Fitting a nanobody to a urease-associated protein

How can a binder cover greasy side chains without stranding the charged ones beside them? This site on a urease-associated protein mixes both across helices and loops. Burying nonpolar surface is generally favorable, but a charge taken out of water needs a partner in return.

The target sequence: MLELRPSCEGCGKSLPPNASDAMICTYECTFCEVCAFTRLRNVCPNCGGNFQHRPIRTRAQLEKHPAGATSHPVSIDEASHARFFERYRDTPPGER

The starting nanobody: QVQLQESGGGLVQAGGSLRLSCAASGTDYRIIYTGWYRQAPGKEREFVAAIFERGNTHYADSVKGRFTISRDNAKNTVYLQMNSLKPEDTAVYYCAVLAEDYRTGISYDYWGQGTQVTVSS

The two are predicted to dock like this:
């Protein structure tokens, strides 16, 4: 089940379940759209994959399956990001 | 390719207003965001404001409440309305775009040449 992480892992901005600016990679690392695009330039620092807008869980489903309570550190591994970015910056996401 | 044309810079008294424009041209791309950055002499380029494809706007704390970013889709132009200007706002202002090529899905950054904003005390 998709983990609805409560904040941006790049800057700490709150990303509640209905946030329109929450972005995720395939491993559910969670960033606001500013961090995902302006800092990370659509390359996840942890896996190299692209970002997509996080789907919104309905209020009824949140009652059954609440957002995750687990805190995730506000930390970008800049060396890892640089390696993935160099490897993938000119590669279509589907071919990475 | 995307080409960017900035305009609207100049000299203004403290407390005054300016409106910067960034007109984008080109075909076969999708603009993910348009942003404004600024660079004062001897300082690193810093983020000012951005507007994303879905309409979300973001501001640096130093300009929040004074600057407003907006978009006119018919003219493919993004505006930065700068009110209550301070001498500390003096910088070269750059428009930047992250654009995705429709055919490949690869995104590229494009930058304008910059426009000088000078705020006298």
């Amino acid at each position: 089940m998709l983990e609805l992480r409560p904040s941006c892992e790049g800057c700490g901005k709150s990303l509640p379940p209905n946030a329109s600016d929450a972005m995720i990679c395939t491993y559910e690392c969670t960033f606001c759209e500013v961090c995902a695009f302006t800092r990370l330039r659509n390359v996840c620092p942890n896996c190299g994959g692209n970002f997509q807008h996080r789907p919104i869980r309905t209020r009824a489903q949140l009652e059954k399956h609440p957002a995750g309570a687990t805190s995730h550190p506000v930390s970008i591994d800049e060396a890892s990001h640089a390696r993935f970015f160099e490897r993938y910056r000119d590669t279509p996401p589907g071919e990475r | 390719q995307v080409q960017l044309q900035e305009s609207g810079g100049g000299l203004v008294q403290a407390g005054g207003s300016l409106r910067l424009s960034c007109a984008a041209s080109g075909t076969d791309y999708r603009i993910i965001y348009t942003g404004w950055y600024r660079q004062a002499p001897g300082k690193e380029r810093e983020f000012v404001a951005a507007i994303f494809e879905r309409g979300n706007t973001h501001y640096a704390d130093s300009v929040k409440g004074r600057f407003t970013i907006s978009r006119d889709n018919a003219k493919n132009t993004v505006y930065l309305q700068m009110n209550s200007l301070k001498p500390e706002d003096t910088a070269v202002y750059y428009c930047a775009v992250l654009a995705e090529d429709y055919r490949t899905g690869i995104s590229y950054d494009y930058w304008g040449q910059g426009t000088q904003v000078t705020v006298s005390s």

Residues are numbered sequentially along each chain, not by an antibody scheme, and CDR1, CDR2 and CDR3 are the nanobody's binding loops. All structures and binding effects here are computed estimates, and none has been measured. Each trial mutates the baseline, the best design so far. Residues belong to the binder unless identified as the target's.

1. After I32Y/R54S/Y108H, how well does the binder bind? Probably better than before, by prediction, and this becomes the baseline. In CDR1, Tyr32 rests on target Phe37 as isoleucine did. In CDR2, Ser54 trades arginine's contact with target His53 for a hydrogen bond to target Glu33, which His58 releases. In CDR3, His108 hydrogen-bonds to target Asp90, which tyrosine only grazed. Phe52 and Leu98 also gain contact with target Thr38 and Arg41, respectively. Pairing the acids plausibly helps, though no mutation can be credited alone.

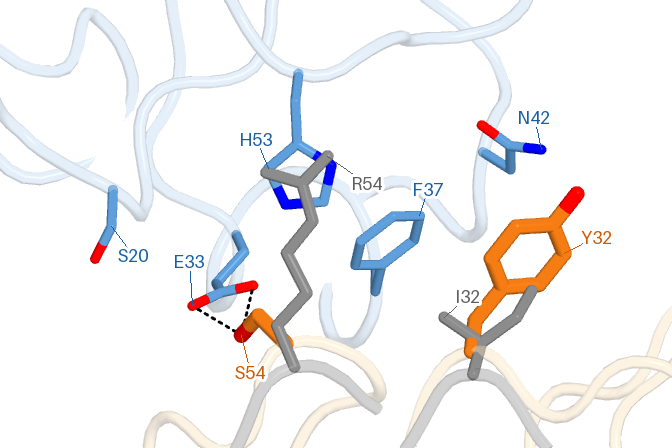
R54S and I32Y near target Glu33, Phe37 and His53, with old side chains gray, new ones orange and target residues blue. Each close-up shows one of several predicted models, with close polar atoms joined by dashes; the text goes by what most predictions agree on, which may be fewer bonds.

2. Is the H58L/S107L variant a stronger binder than the baseline? No, it is predicted to be weaker. Leu58 keeps histidine's contact with target Val34, and Leu107 settles against target Asn42, which serine hardly reached. But Phe52 leaves target Phe37, Asn56 lets go of target Glu33, and the binder's Glu53 approaches that same acid. Those losses and the repulsion may outweigh Ser54's new contacts with target Ser20 and Glu33.

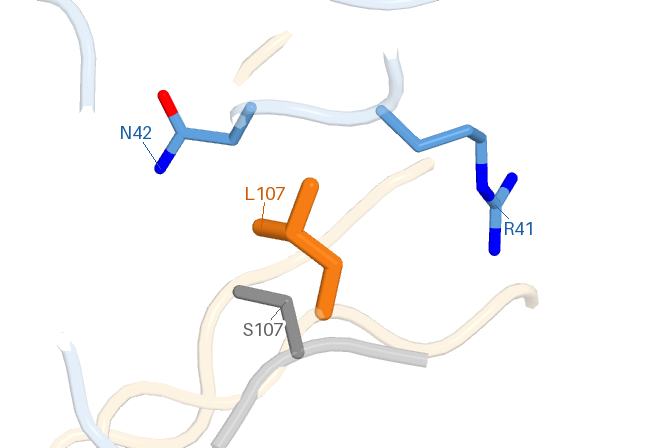
S107L beside target Arg41 and Asn42.

3. Does F52L/H58Q/T104S make the binder less effective? Yes, far less in the prediction, which yields no reliable binding arrangement. Phe52 ordinarily spans target Glu33, Val34, Phe37 and Thr38, and leucine may be too small to replace its ring. Yet His58, on target Val34, and Thr104, skimming target Pro92, change too, so the blame is uncertain.

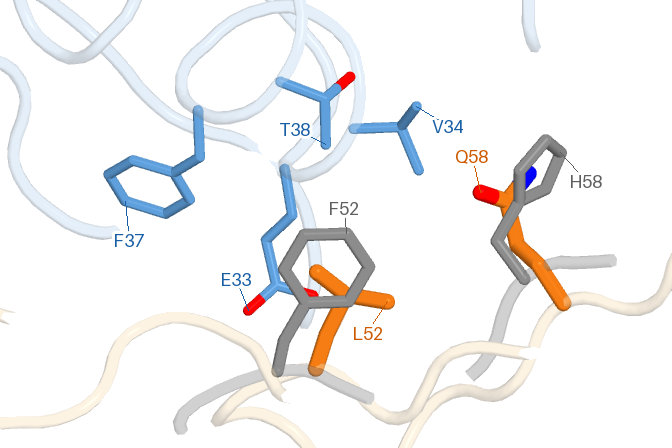
F52L and H58Q with target Glu33, Val34, Phe37 and Thr38.

4. How does the binder fare after T57I/I106V? It is predicted to bind better, and both mutations join the baseline. CDR2 position 57 has no lasting target contact either way. Val106 keeps target Asp90 but gives up isoleucine's contacts with target Thr91 and Pro92, while Asn56 stops packing against target Glu33. These lost contacts do not explain the gain.

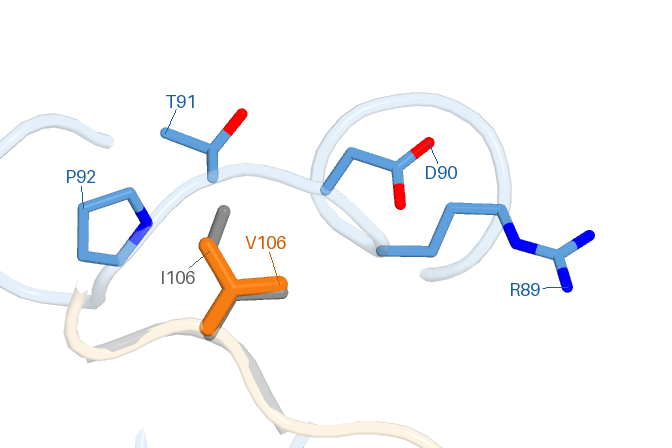
I106V beside target Asp90, Thr91 and Pro92.

5. Does L98Y/D109E give a stronger binder than the baseline? No, a much weaker one is predicted. In CDR3, Tyr98 retains leucine's contacts with target Phe37 and Arg41, reaches target Asn42 and hydrogen-bonds to the backbone of target Arg41. Glu109, however, loses aspartate's salt bridge to that arginine and finds no stable partner. The extra contacts apparently cannot replace the charge pair.

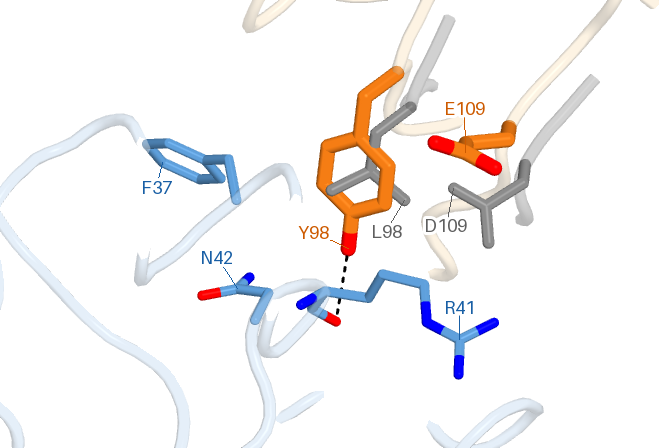
L98Y and D109E with target Phe37, Arg41 and Asn42.

6. Does Y32I/V106I/D109E render the binder less effective? Yes, predicted binding is poorer. Ile32 still touches target Phe37, Ile106 regains target Thr91 and Pro92, and Ser107 adds a hydrogen bond to target Asn42. Glu109 lies against target Arg41 without forming the salt bridge. Its extra methylene may misplace the charge, although reverting two earlier mutations could also contribute.

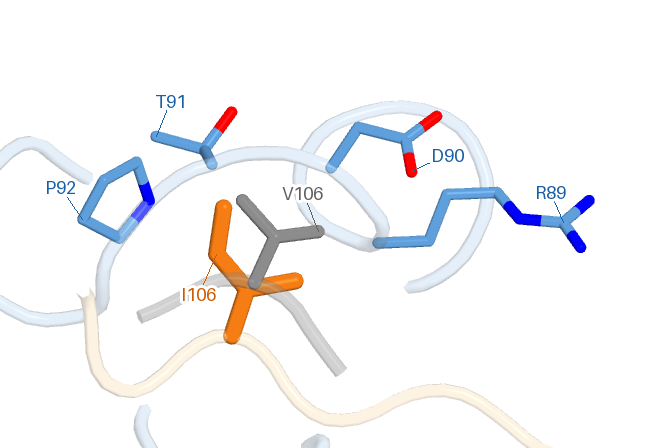
V106I beside target Asp90, Thr91 and Pro92.

7. After S54A/D109G, how well does the binder bind? Probably far less well, since the prediction cannot place it confidently. Alanine lacks the hydroxyl that Ser54 offers target Glu33, and glycine lacks the carboxylate that pairs with target Arg41. Leaving either charge without that partner could be costly.

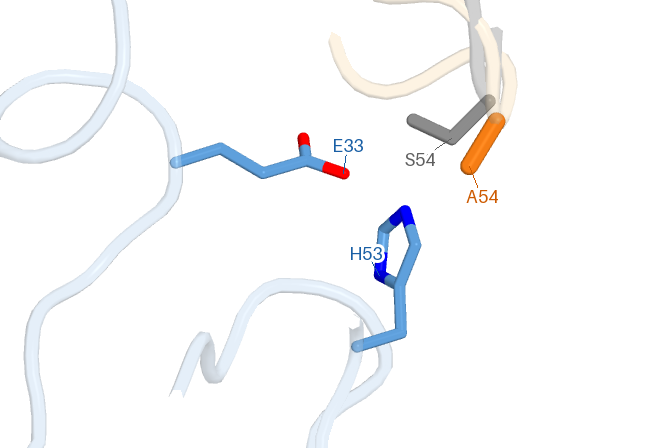
S54A near target Glu33 and His53.

8. Is the L98N/H108N variant stronger than the baseline? No, it is predicted to be far weaker, with an unresolved docking position. Polar asparagine seems a poor substitute for Leu98 against target Phe37 and Arg41. At 108, it can donate a hydrogen bond but may fall short of target Asp90, histidine's partner.

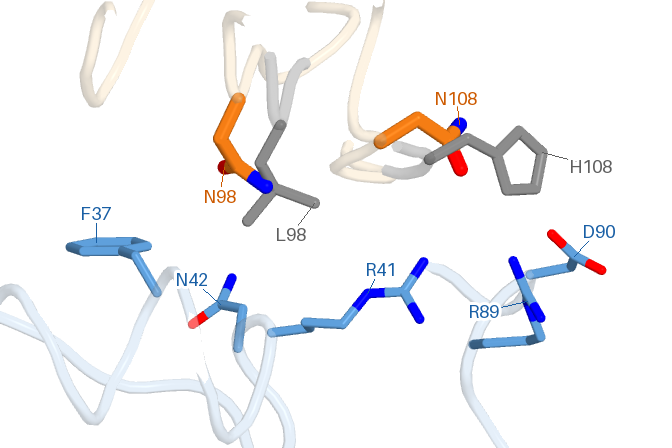
L98N and H108N with target Phe37, Arg41 and Asp90.

9. Does Y32D/F52L/S107G make the binder less effective? Yes, predicted binding falls sharply, and no dependable complex emerges. Both Tyr32 and Phe52 lose the rings that meet target Phe37, and aspartate brings charge to that nonpolar surface. Ser107 only brushes target Arg89, but glycine there might loosen CDR3.

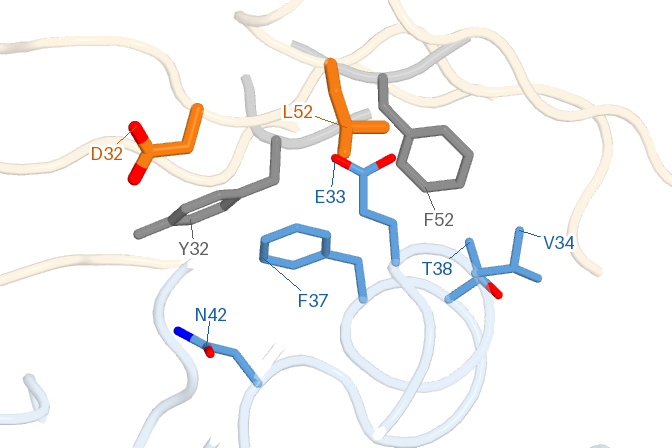
F52L and Y32D with target Glu33, Val34, Phe37 and Thr38.

10. How well does the binder bind after Y32A/D109Y? Much less well is the prediction, and its placement is uncertain. Alanine probably cannot cover target Phe37 as tyrosine or isoleucine does. Tyrosine at 109 is bulky and neutral, so it cannot reproduce the salt bridge to target Arg41.

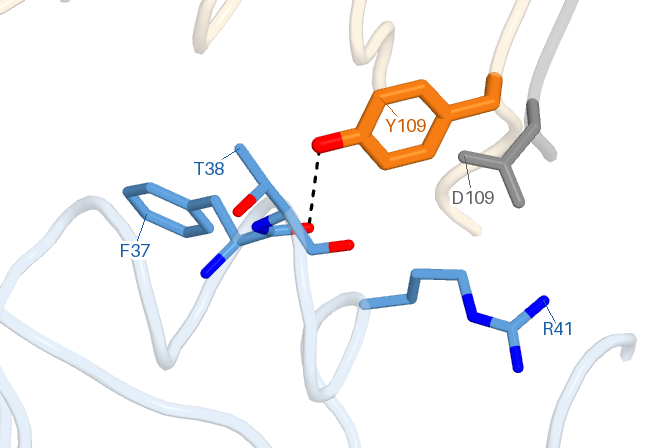
D109Y near target Phe37, Thr38 and Arg41.

11. Is H58P/T104W a stronger binder than the baseline? No, it is predicted to be much weaker. Pro58 still meets target Val34, and Trp104, despite its size, merely skims target Pro92 as threonine did. Val106 gains target Thr91, while Phe52 loses target Thr38. Such small shifts hardly explain the drop, though proline, lacking a backbone NH, may disturb the strand at the end of CDR2.

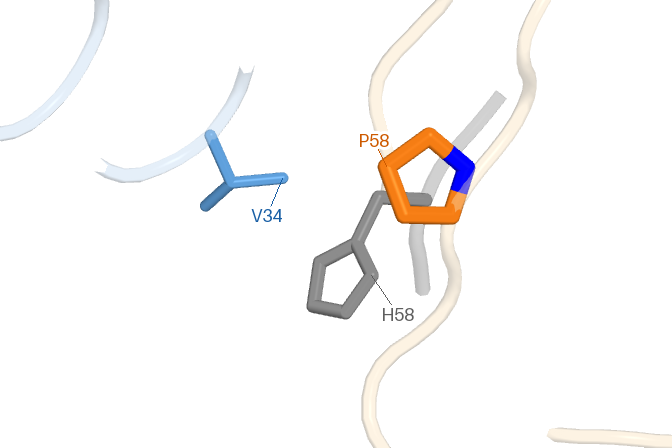
H58P beside target Val34.

12. Does V106L/S107F render the binder less effective? Yes, far less by prediction, with no trustworthy bound structure. Val106 sits against target Asp90, and Ser107 lies at the edge of target Arg89. Enlarging both with greasy side chains may crowd CDR3 against this charged loop.

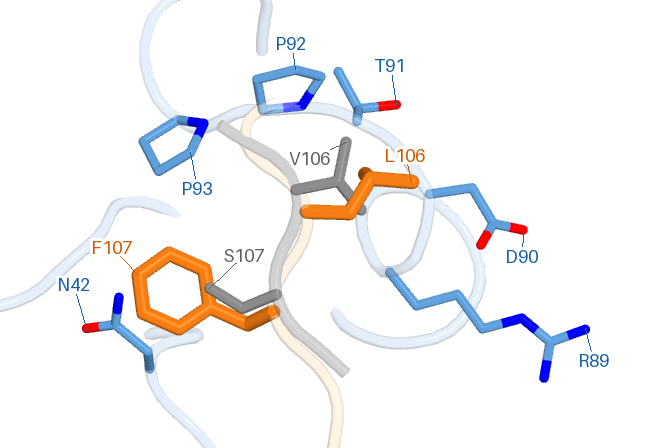
V106L and S107F near target Asn42, Arg89, Asp90 and Pro92.

13. After Y33E/F52Y, how well does the binder bind? Probably much worse, as the predicted complex becomes unreliable. In CDR1, a charge replaces the Tyr33 ring that lies on target Phe37 and Thr38. Tyr52 keeps a ring but adds a hydroxyl that may not fit against the helix. Either mutation could be responsible.

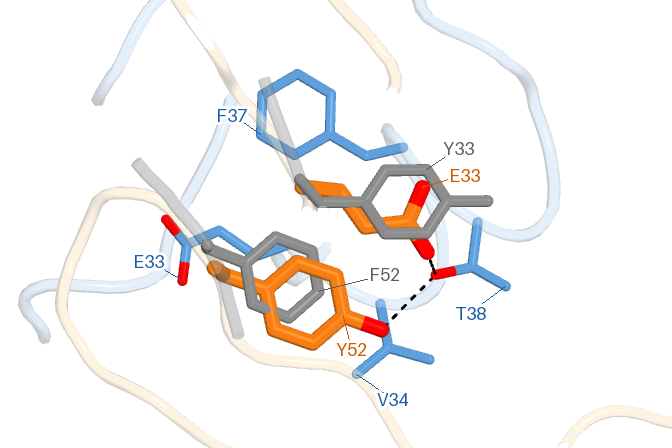
F52Y and Y33E with target Glu33, Val34, Phe37 and Thr38.

14. Is the F52A/H58I variant stronger than the baseline? No, it is predicted to be far weaker and finds no convincing position. Alanine removes the ring that covers the target helix from Glu33 to Thr38. Isoleucine at 58 could in principle suit target Val34, but is unlikely to fill that gap.

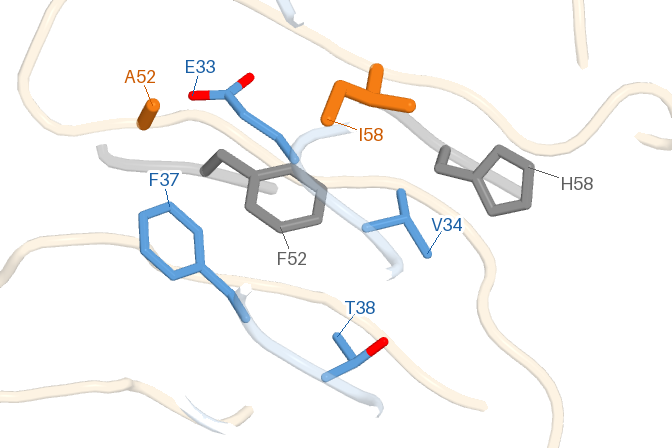
F52A and H58I with target Glu33, Val34, Phe37 and Thr38.

15. Does L98P/G105V make the binder less effective? Yes, the predicted loss is large, and the binding arrangement is in doubt. Proline removes Leu98's reach toward target Phe37 and Arg41 and constrains the backbone. Gly105 just grazes target Pro92 and Pro93, where valine may lack room or hinder the turn of CDR3.

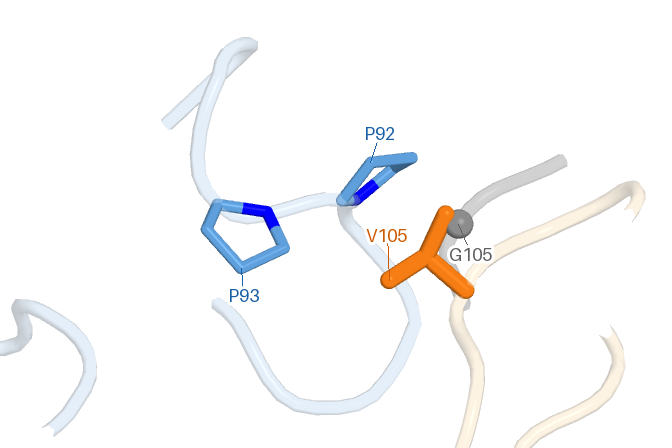
G105V beside target Pro92 and Pro93.

16. How does the binder fare after Y32K/V106F/S107F? It is predicted to bind far less well, without a settled orientation. Lysine puts a charge where tyrosine meets target Phe37. The phenylalanines replace small residues beside target Arg89 and Asp90, and may again overcrowd that loop.

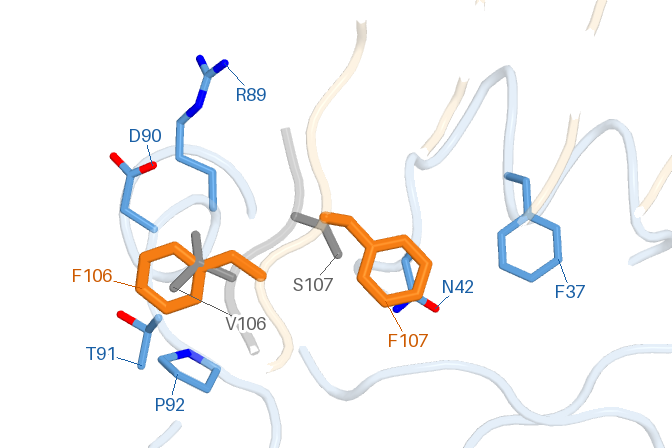
V106F and S107F near target Asn42, Arg89, Asp90 and Pro92.

17. Does F52E/G105W give a stronger binder than the baseline? No, predicted binding is much weaker, and no credible complex forms. Glutamate replaces the ring on target Val34 and Phe37 and could repel target Glu33. Tryptophan adds great bulk where glycine lies near target Pro92 and Pro93.

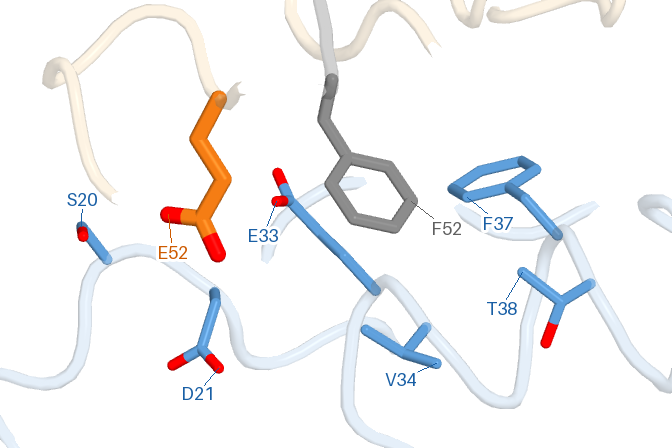
F52E near target Glu33, Val34, Phe37 and Thr38.

18. Does Y33L/D109E render the binder less effective? Yes, markedly so in the prediction, which leaves its position unclear. Leucine is hydrophobic but lacks tyrosine's flat face for target Phe37 and Thr38. Glutamate at 109 has already failed to pair with target Arg41 in trials 5 and 6, so the mutations may compound each other.

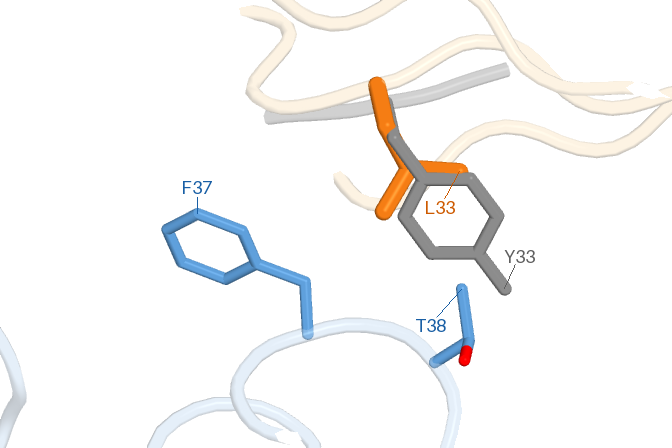
Y33L beside target Phe37 and Thr38.

19. After I31Y/Y102R, how well does the binder bind? Probably better, by prediction, and both mutations are kept. Neither position 31 in CDR1 nor 102 in CDR3 holds a persistent target contact, before or after. Asn56 does gain a hydrogen bond to the backbone of target Ser20. An indirect effect on loop shape is possible, but the contacts leave the cause open.

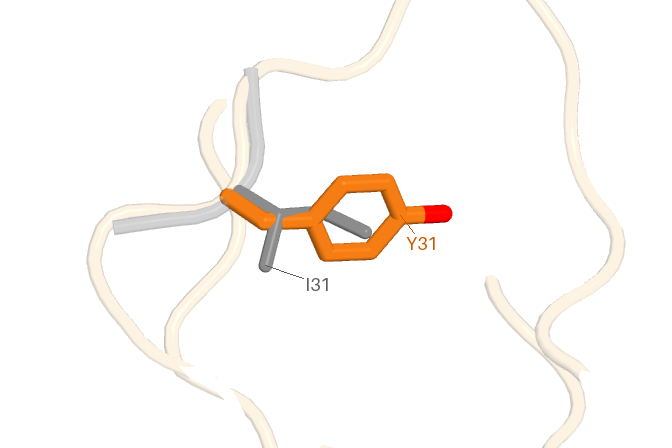
I31Y, with no target residue close enough to be drawn.

The best design overall comes from trial 19 and carries I31Y/I32Y/R54S/T57I/Y102R/I106V/Y108H. It is predicted to bind far better than the starting nanobody, with a confidently modelled interface.

The final sequence: QVQLQESGGGLVQAGGSLRLSCAASGTDYRYYYTGWYRQAPGKEREFVAAIFESGNIHYADSVKGRFTISRDNAKNTVYLQMNSLKPEDTAVYYCAVLAEDRRTGVSHDYWGQGTQVTVSS

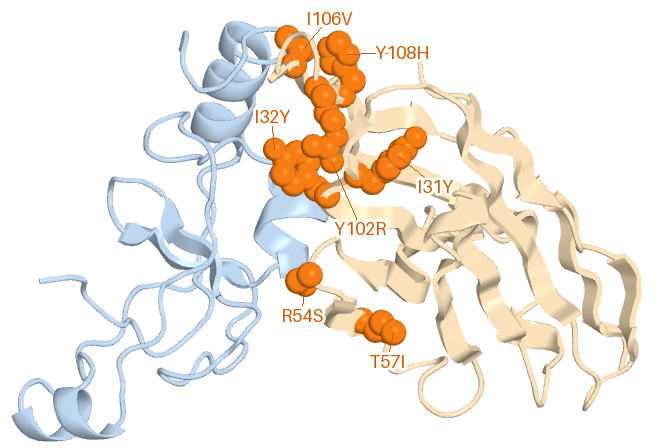
The final complex, with the target pale blue, the binder pale orange and side chains that differ from the start as orange spheres.

What, then, does this target want? Because mutations always come in groups, each preference is an inference. The predictions favor aromatic and nonpolar cover around target Phe37, supplied by Tyr32, Tyr33, Phe52 and Leu98. Phe52 also spans target Glu33, Val34 and Thr38, with His58 alongside on target Val34, and every variant that replaces it fares much worse.

Around that patch, the predictions favor well-placed polar partners: Ser54 and Asn56 for target Glu33, Asn56 also for target Ser20, His108 for target Asp90, and the short acid Asp109 for target Arg41. Compact Val106 suffices against target Asp90 and Pro92.

They disfavor charges or tiny side chains facing target Phe37, proline at 58 or 98, added bulk from 104 to 107, and every replacement tried for Asp109, even glutamate. Extra contacts alone are a poor guide, since the favored designs are those that keep the helix covered and its neighboring charges paired.